The target was ribonuclease P protein component 4 from Halobacteria: MSVAAERIERLHELARAAASDSDDERAREYVRLARRVAERNRLRLPRTFRRFTCDRCDRYLRPGTNARVRLQDGHVVITCDCGSHARYPYDNGAGDTEDEGSADENESETADRSRS

The starting binder was a 124-residue nanobody (VHH): QVQLVESGGGMVQPGGSLRLSCAASGFDIDFYDLSWVRRAPGKGPEWVSTIEAFYDRTSYADSVKGRFTISRDNAKNTLYLQMNSLKPEDTALYYCTAELMKLDDPGDGELSYWGQGTQVTVSS

Predicted structure:
Amino acid sequence: MSVAAERIERLHELARAAASDSDDERAREYVRLARRVAERNRLRLPRTFRRFTCDRCDRYLRPGTNARVRLQDGHVVITCDCGSHARYPYDNGAGDTEDEGSADENESETADRSRS
Amino acid sequence: QVQLVESGGGMVQPGGSLRLSCAASGFDIDFYDLSWVRRAPGKGPEWVSTIEAFYDRTSYADSVKGRFTISRDNAKNTLYLQMNSLKPEDTALYYCTAELMKLDDPGDGELSYWGQGTQVTVSS
């Protein structure tokens, strides 16, 4: 594991711990820093880190508090309070590759190019 | 096919250690609360430990607290139980379970899965 990847994993742990303590602003700062580290090093955030954070506003998601979680048509649908949506199959976890109707967090702000 | 497969059980002397693994396939464990449950000979199921989705908050039965450590690795799709300072009373068939995390609008979507178990025997 590269030094950058190790930093990203530590930042994920810090973000999760801060969110667990209800320190959402600190959690968000760790998420932003991790994204900067990933960008500078041409890395993608690990799957769980991506799934547990909002791509639009960088919140670490806290179901029931700053995010809503629902089952819809064979998917877990996570909606951030900022309006961003993400969809993940719960019966057939083939990673985070989008299928028709998944990962539609852009529909709340931009042209409706994402399908659900 | 959804499957949970436990491994790492065996025979060990009192005071010994074992590490159990539970490998999931057919689904991603990311959004599931994961638990270990054990069944001693002639007894009903006893909850051992749970690790939550998202926060990895852990909880333990009083009988194992301080001796057992639950952990998860979502990238490997695997749940673990590190068992230290084992006692004869820990002898049981150990199962892992996965329960979809609590939903804001739970409808008919409650989902849970169980493994077939791995035997742990602690004998003097």

The site combined exposed arginines, including target Arg16, Arg47, Arg51 and Arg70, with nonpolar surface around Phe52, Leu61, Pro63, Val69 and Leu71. All three CDR loops of the binder reached it. Residues are numbered sequentially along each chain, without an antibody numbering scheme. Every structure and every effect on binding was predicted by computation, and none was measured. Each mutant was built from and compared with the parent, meaning the best design up to that point.

## Mutant 1: positions 28 and 30

Changing binder Asp28 to Glu and Asp30 to Asn was strongly disfavored by the calculation. In the parent, both CDR1 aspartates formed salt bridges with target Arg47 and Arg51, whereas the mutant could not be placed reliably. Lengthening one acid and neutralizing the other may have spoiled this charge pairing, though the two effects were not separated.

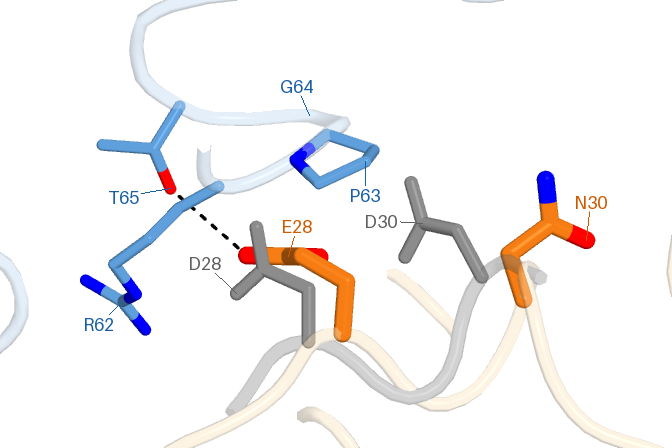
Asp28 to Glu and Asp30 to Asn, with the old binder overlaid on the new pose, old side chains in gray, new ones in orange, and target Arg62, Pro63, Gly64 and Thr65 in blue. Dashes in these pictures mark polar contacts in a single prediction; only those that persist from model to model count as bonds in the text.

## Mutant 2: positions 30 and 31

With Asp30 to Arg and Phe31 to Val, the binder scored far below the parent. No dependable binding mode emerged. Arginine would bring positive charge toward target Arg47 and Arg51, while valine would cover less of the patch where Phe31 had met target Arg51, Phe52, Val76, Ile78 and Tyr88. Either could have contributed.

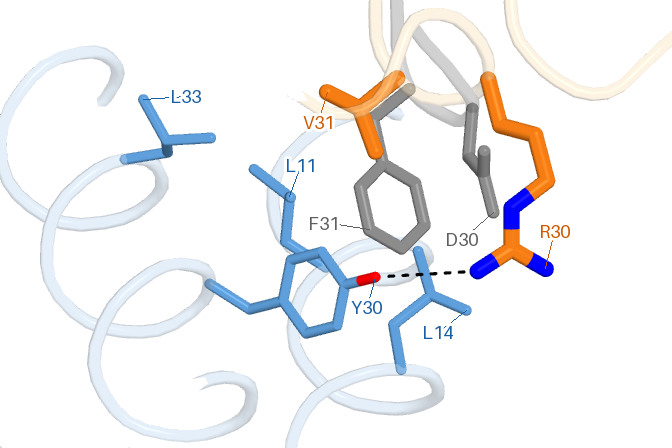
Asp30 to Arg and Phe31 to Val, with the old binder overlaid on the new pose near target Leu11, Leu14, Tyr30 and Leu33.

## Mutant 3: position 111

Mutating Leu111 to Trp in CDR3 was disfavored. The leucine had rested against target Tyr90. The much larger indole may not have fitted there, but the modelled complex was too uncertain to show this.

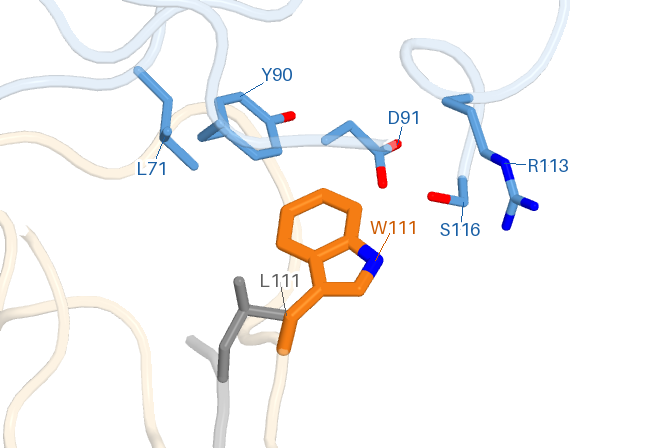
Leu111 to Trp, with target Leu71, Tyr90 and Asp91.

## Mutant 4: position 111

Leu111 to Ile scored above the parent and was carried forward. Isoleucine kept the contact with target Tyr90 and also reached Leu71, while binder Phe27 gained a contact with target Asp91. Leucine and isoleucine are the same size but branch at different carbons, so the gain probably reflected shape.

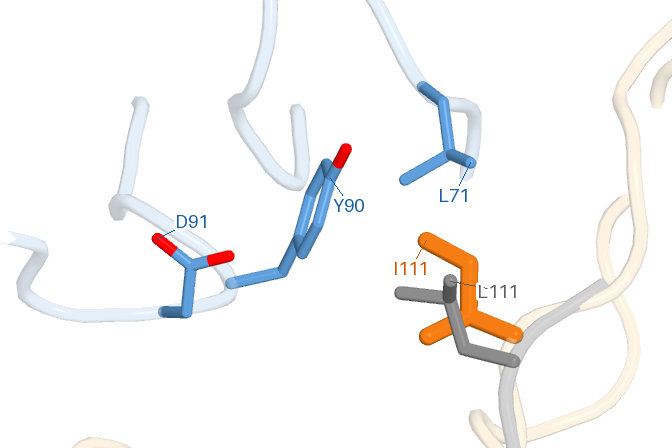
Leu111 to Ile, with target Leu71, Tyr90 and Asp91.

## Mutant 5: position 30

Binder Asp30 to Glu fell far below the new parent. The aspartate had paired with target Arg47 and Arg51 and lain against Phe52, but the mutant had no well-defined placement. Since the charge was unchanged, one extra methylene was apparently enough to upset the geometry.

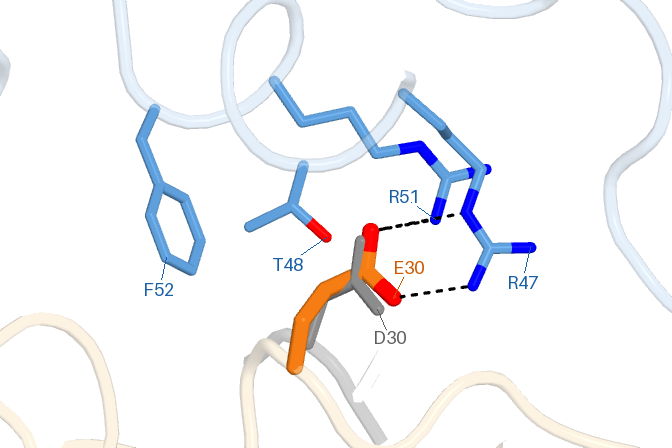
Asp30 to Glu, with target Arg47, Thr48, Arg51 and Phe52.

## Mutant 6: positions 31 and 55

The pair Phe31 to Leu and Tyr55 to Phe was favored, and this binder became the parent. Without its hydroxyl, the CDR2 ring still met target Arg16, Ala19, Ser20 and Arg62, and it added Tyr60. Leu31 retained target Val76, Ile78 and Tyr88 but gave up Arg51 and Phe52.

Elsewhere, binder Asp28 and Asp30 settled against target Arg51, and binder Asp108 against Arg70. A less polar ring at 55 may have suited its surroundings, but neither mutation was tested alone.

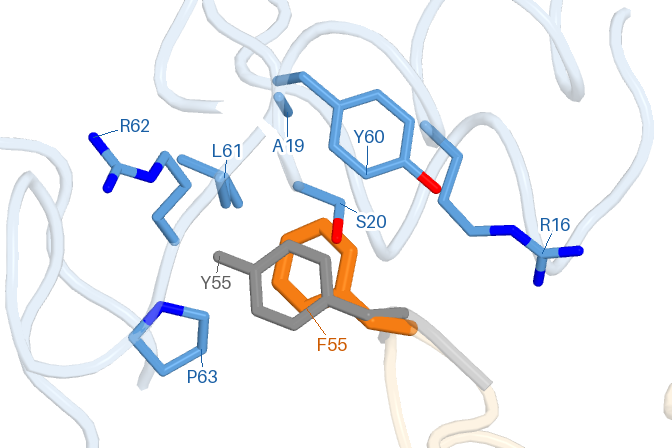
Tyr55 to Phe, with target Arg16, Ala19, Ser20, Tyr60 and Arg62.

## Mutant 7: positions 26, 31 and 54

Together, binder Gly26 to Leu, Leu31 to Phe and Phe54 to Met scored above the parent, and all three were kept. The restored Phe31 regained target Arg51 and Phe52 while leaving Val76. Met54 covered target Phe52, Leu61 and Pro63 as the ring had, and its backbone gained a hydrogen bond to Arg16, perhaps because a flexible side chain let the loop adjust.

Leu26 made no lasting contact, losing the glycine's backbone hydrogen bond to target Asn92, and binder Asp30 lost one to Thr48. The gains presumably outweighed these losses, although no single mutation could be credited.

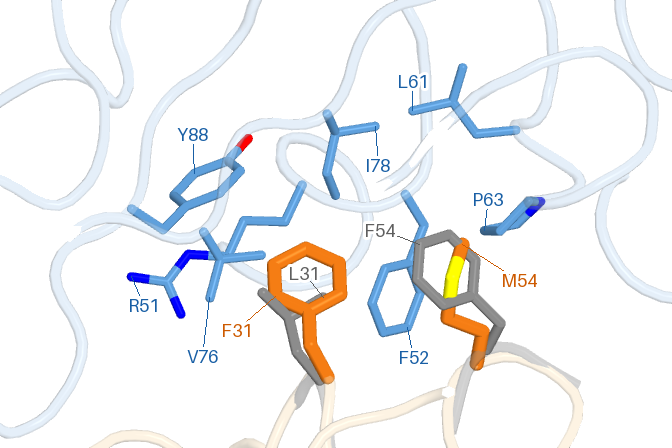
Phe54 to Met and Leu31 to Phe, with target Arg51, Phe52, Leu61, Pro63, Ile78 and Tyr88.

## Mutant 8: positions 56 and 108

Combining binder Asp56 to Trp with Asp108 to Gln was disfavored by the calculation. Trp56 leaned on target Arg16 in place of a salt bridge. Gln108 kept its hydrogen bond to the target Leu71 backbone but lost the salt bridge to Arg70. Among other rearrangements, binder Met54 lost its links to target Arg16 and Leu61, so disturbance by the bulky tryptophan may have mattered as well as charge.

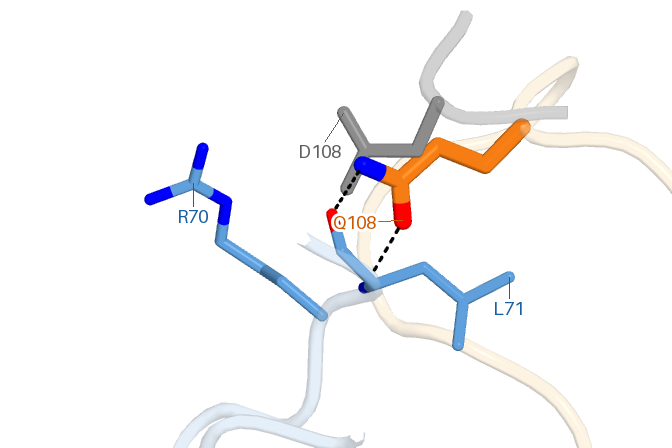
Asp108 to Gln, with target Arg70 and Leu71.

## Mutant 9: positions 54, 55 and 108

A binder carrying Met54 to Phe, Phe55 to Tyr and Asp108 to Ser scored far below the parent. Phe54 preserved the nonpolar contacts but lacked the backbone hydrogen bond to target Arg16. Tyr55 touched only target Arg62, and Ser108 only Leu71. The loosening of CDR2 around target Arg16, Ala19 and Ser20 was a plausible cause, possibly compounded by the lost Arg70 salt bridge.

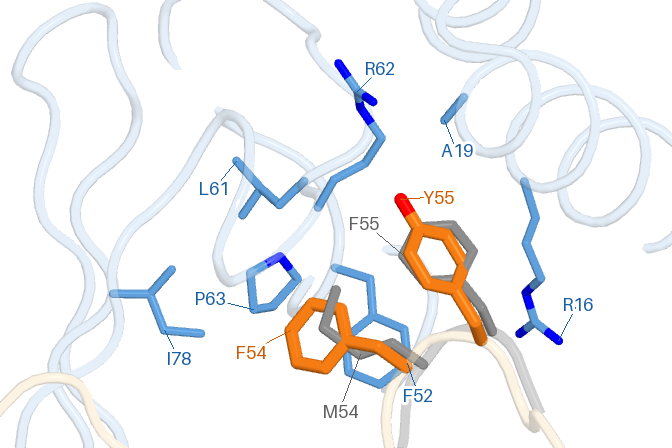
Met54 to Phe and Phe55 to Tyr, with target Arg16, Ala19, Phe52, Leu61, Arg62 and Pro63.

## Mutant 10: position 104

In CDR3, Asp104 to Gly was disfavored. The aspartate had lain along target Arg68 and hydrogen-bonded to Val69, including a bond between the two backbones. Glycine only grazed Val69. Although glycine can form the same backbone bonds, its flexibility probably left this stretch less firmly positioned.

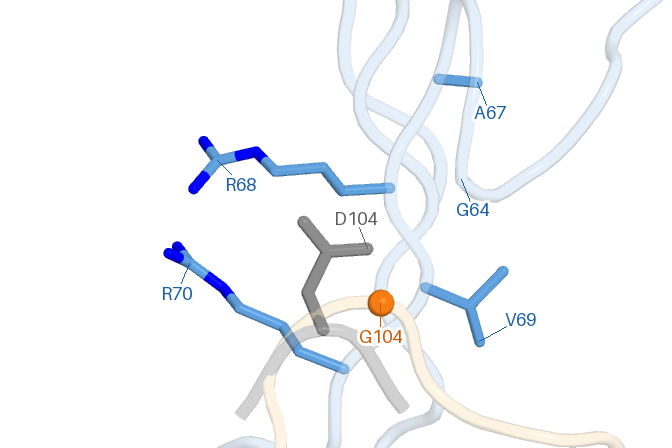
Asp104 to Gly, with target Ala67, Arg68, Val69 and Arg70.

## Mutant 11: position 54

Binder Met54 to Val scored below the parent. Valine kept the backbone hydrogen bond to target Arg16 and the contacts with Phe52 and Pro63, but no longer reached Leu61. This suggested that the position needed length as well as nonpolar character.

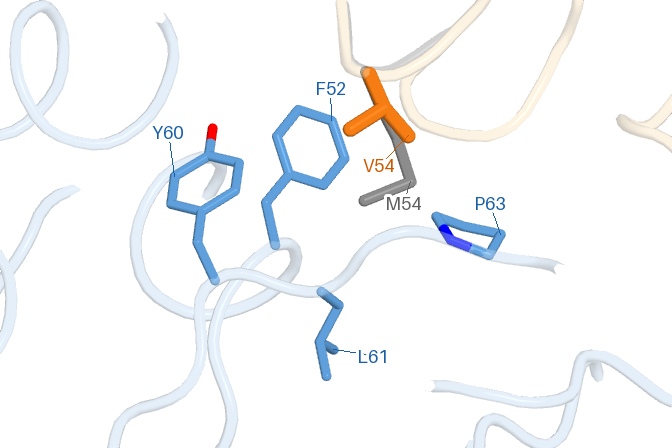
Met54 to Val, with target Phe52, Tyr60, Leu61 and Pro63.

## Mutant 12: position 54

Changing binder Met54 to Glu was heavily disfavored, and the complex could not be modelled with confidence. Glutamate has roughly the reach of methionine, but placing a carboxylate against target Phe52, Leu61 and Pro63 would likely strip away its water with little compensation.

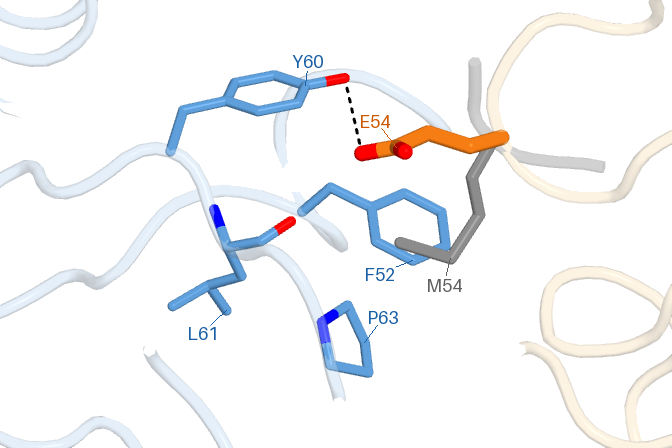
Met54 to Glu, with target Phe52, Tyr60, Leu61 and Pro63.

## Mutant 13: positions 30, 55 and 111

Asp30 to Gln, Phe55 to Asn and Ile111 to Thr left the binder far below the parent. Its placement was unreliable, so only the old contacts offered clues. The mutations removed the charge facing target Arg47 and Arg51, the ring beside Ala19 and Tyr60, and some nonpolar bulk against Leu71 and Tyr90. Their separate costs remained unknown.

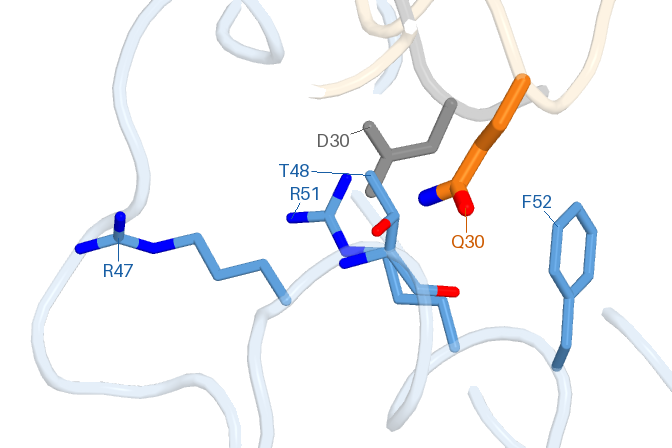
Asp30 to Gln, with target Arg47, Thr48, Arg51 and Phe52.

## Mutant 14: positions 26, 55 and 102

The combination of Leu26 to Gly, Phe55 to Tyr and Lys102 to Asp was strongly disfavored, and the binder shifted on the target. Tyr55 now met target Arg10 and hydrogen-bonded to the Glu6 backbone. Asp102 formed a salt bridge with target Arg36, whereas the lysine had only brushed Val69. Position 26 still had no stable partner. The new polar contacts apparently did not make up for leaving the original arrangement.

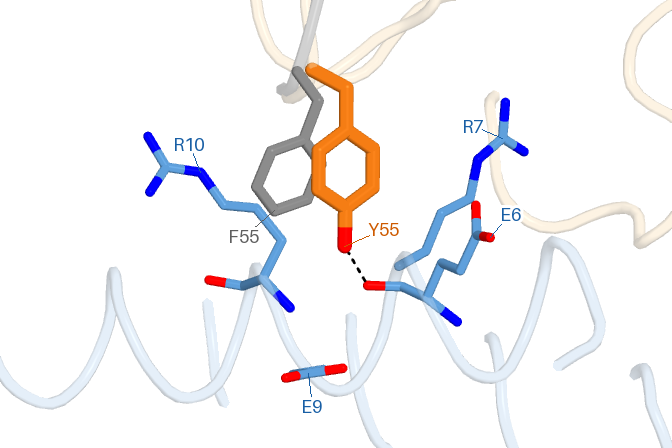
Phe55 to Tyr, with the old binder overlaid on the new pose near target Glu6, Arg7, Glu9 and Arg10.

## Mutant 15: positions 56, 104 and 108

With Asp56 to Gly, Asp104 to Ser and Asp108 to Gly, the binder scored about level with the parent, which was retained. The glycines gave up the salt bridges to target Arg16 and Arg70, while Ser104 preserved the contacts with Arg68 and Val69. Those two bridges therefore seemed dispensable in this combination, and position 104 appeared to need a side chain more than a charge.

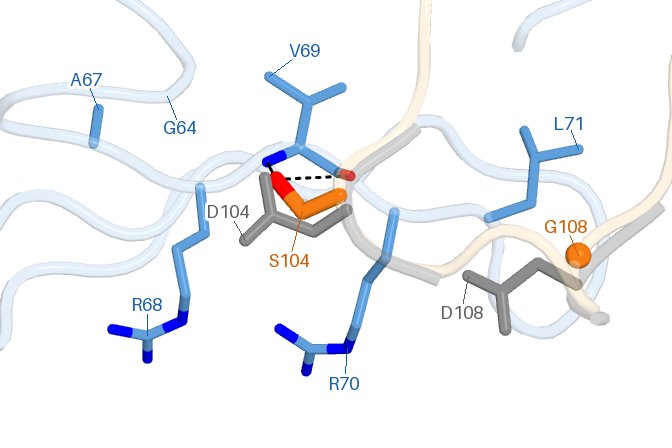
Asp104 to Ser and Asp108 to Gly, with target Arg68, Val69, Arg70 and Leu71.

## Mutant 16: positions 54 and 56

Pairing binder Met54 to Phe with Asp56 to Gly was disfavored. Phe54 still covered target Phe52, Leu61 and Pro63, but both the backbone hydrogen bond and the salt bridge to Arg16 disappeared. Binder Leu100 also lost target Val76, and binder Ile111 lost Leu71. Because Gly56 had been tolerated in mutant 15, phenylalanine was the likelier cause, though it was not isolated.

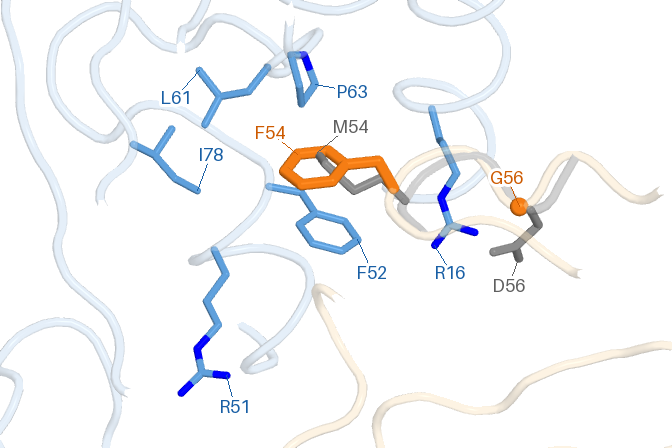
Met54 to Phe and Asp56 to Gly, with target Arg16, Phe52, Leu61 and Pro63.

## The resulting design

Mutant 7 was the best overall, scoring far above the starting nanobody with a confidently predicted interface. Its net mutations were Gly26 to Leu, Phe54 to Met, Tyr55 to Phe and Leu111 to Ile.

Its sequence was: QVQLVESGGGMVQPGGSLRLSCAASLFDIDFYDLSWVRRAPGKGPEWVSTIEAMFDRTSYADSVKGRFTISRDNAKNTLYLQMNSLKPEDTALYYCTAELMKLDDPGDGEISYWGQGTQVTVSS

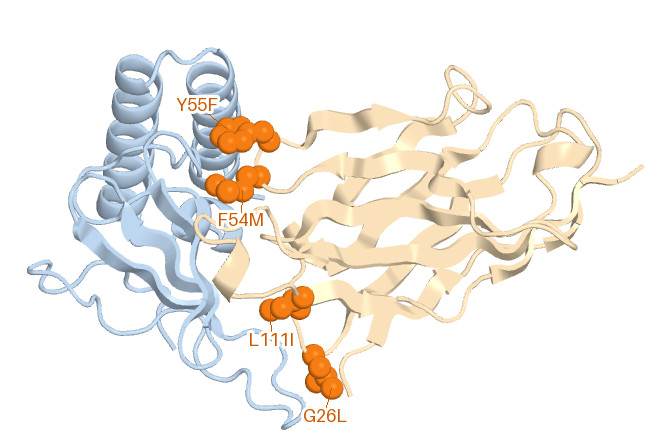
The whole final complex, with the target in pale blue, the binder in pale orange and side chains that differ from the start as orange spheres.

## What the predictions favored

In CDR1, the predictions favored short acids facing target Arg47 and Arg51, above all binder Asp30, where even glutamate was costly. Beside it, position 31 suited a large nonpolar residue against target Ile78 and Tyr88, with both phenylalanine and leucine appearing in favored mutants.

In CDR2, they favored a long, flexible, nonpolar methionine at 54 for target Phe52, Leu61 and Pro63. Phenylalanine seemed preferable to tyrosine at 55, although that evidence came only from combined mutations.

In CDR3, they favored isoleucine at 111 against target Leu71 and Tyr90, and a residue at 104, such as aspartate or serine, that maintained backbone pairing with target Val69. Binder Leu100, Met101 and Leu103 supplied further nonpolar contacts but were never varied.

The binder's salt bridges from Asp56 and Asp108 appeared less important than those from CDR1. The changes to avoid, by these predictions, were replacing Asp30, shortening or charging position 54, and introducing glycine at 104 or tryptophan at 111.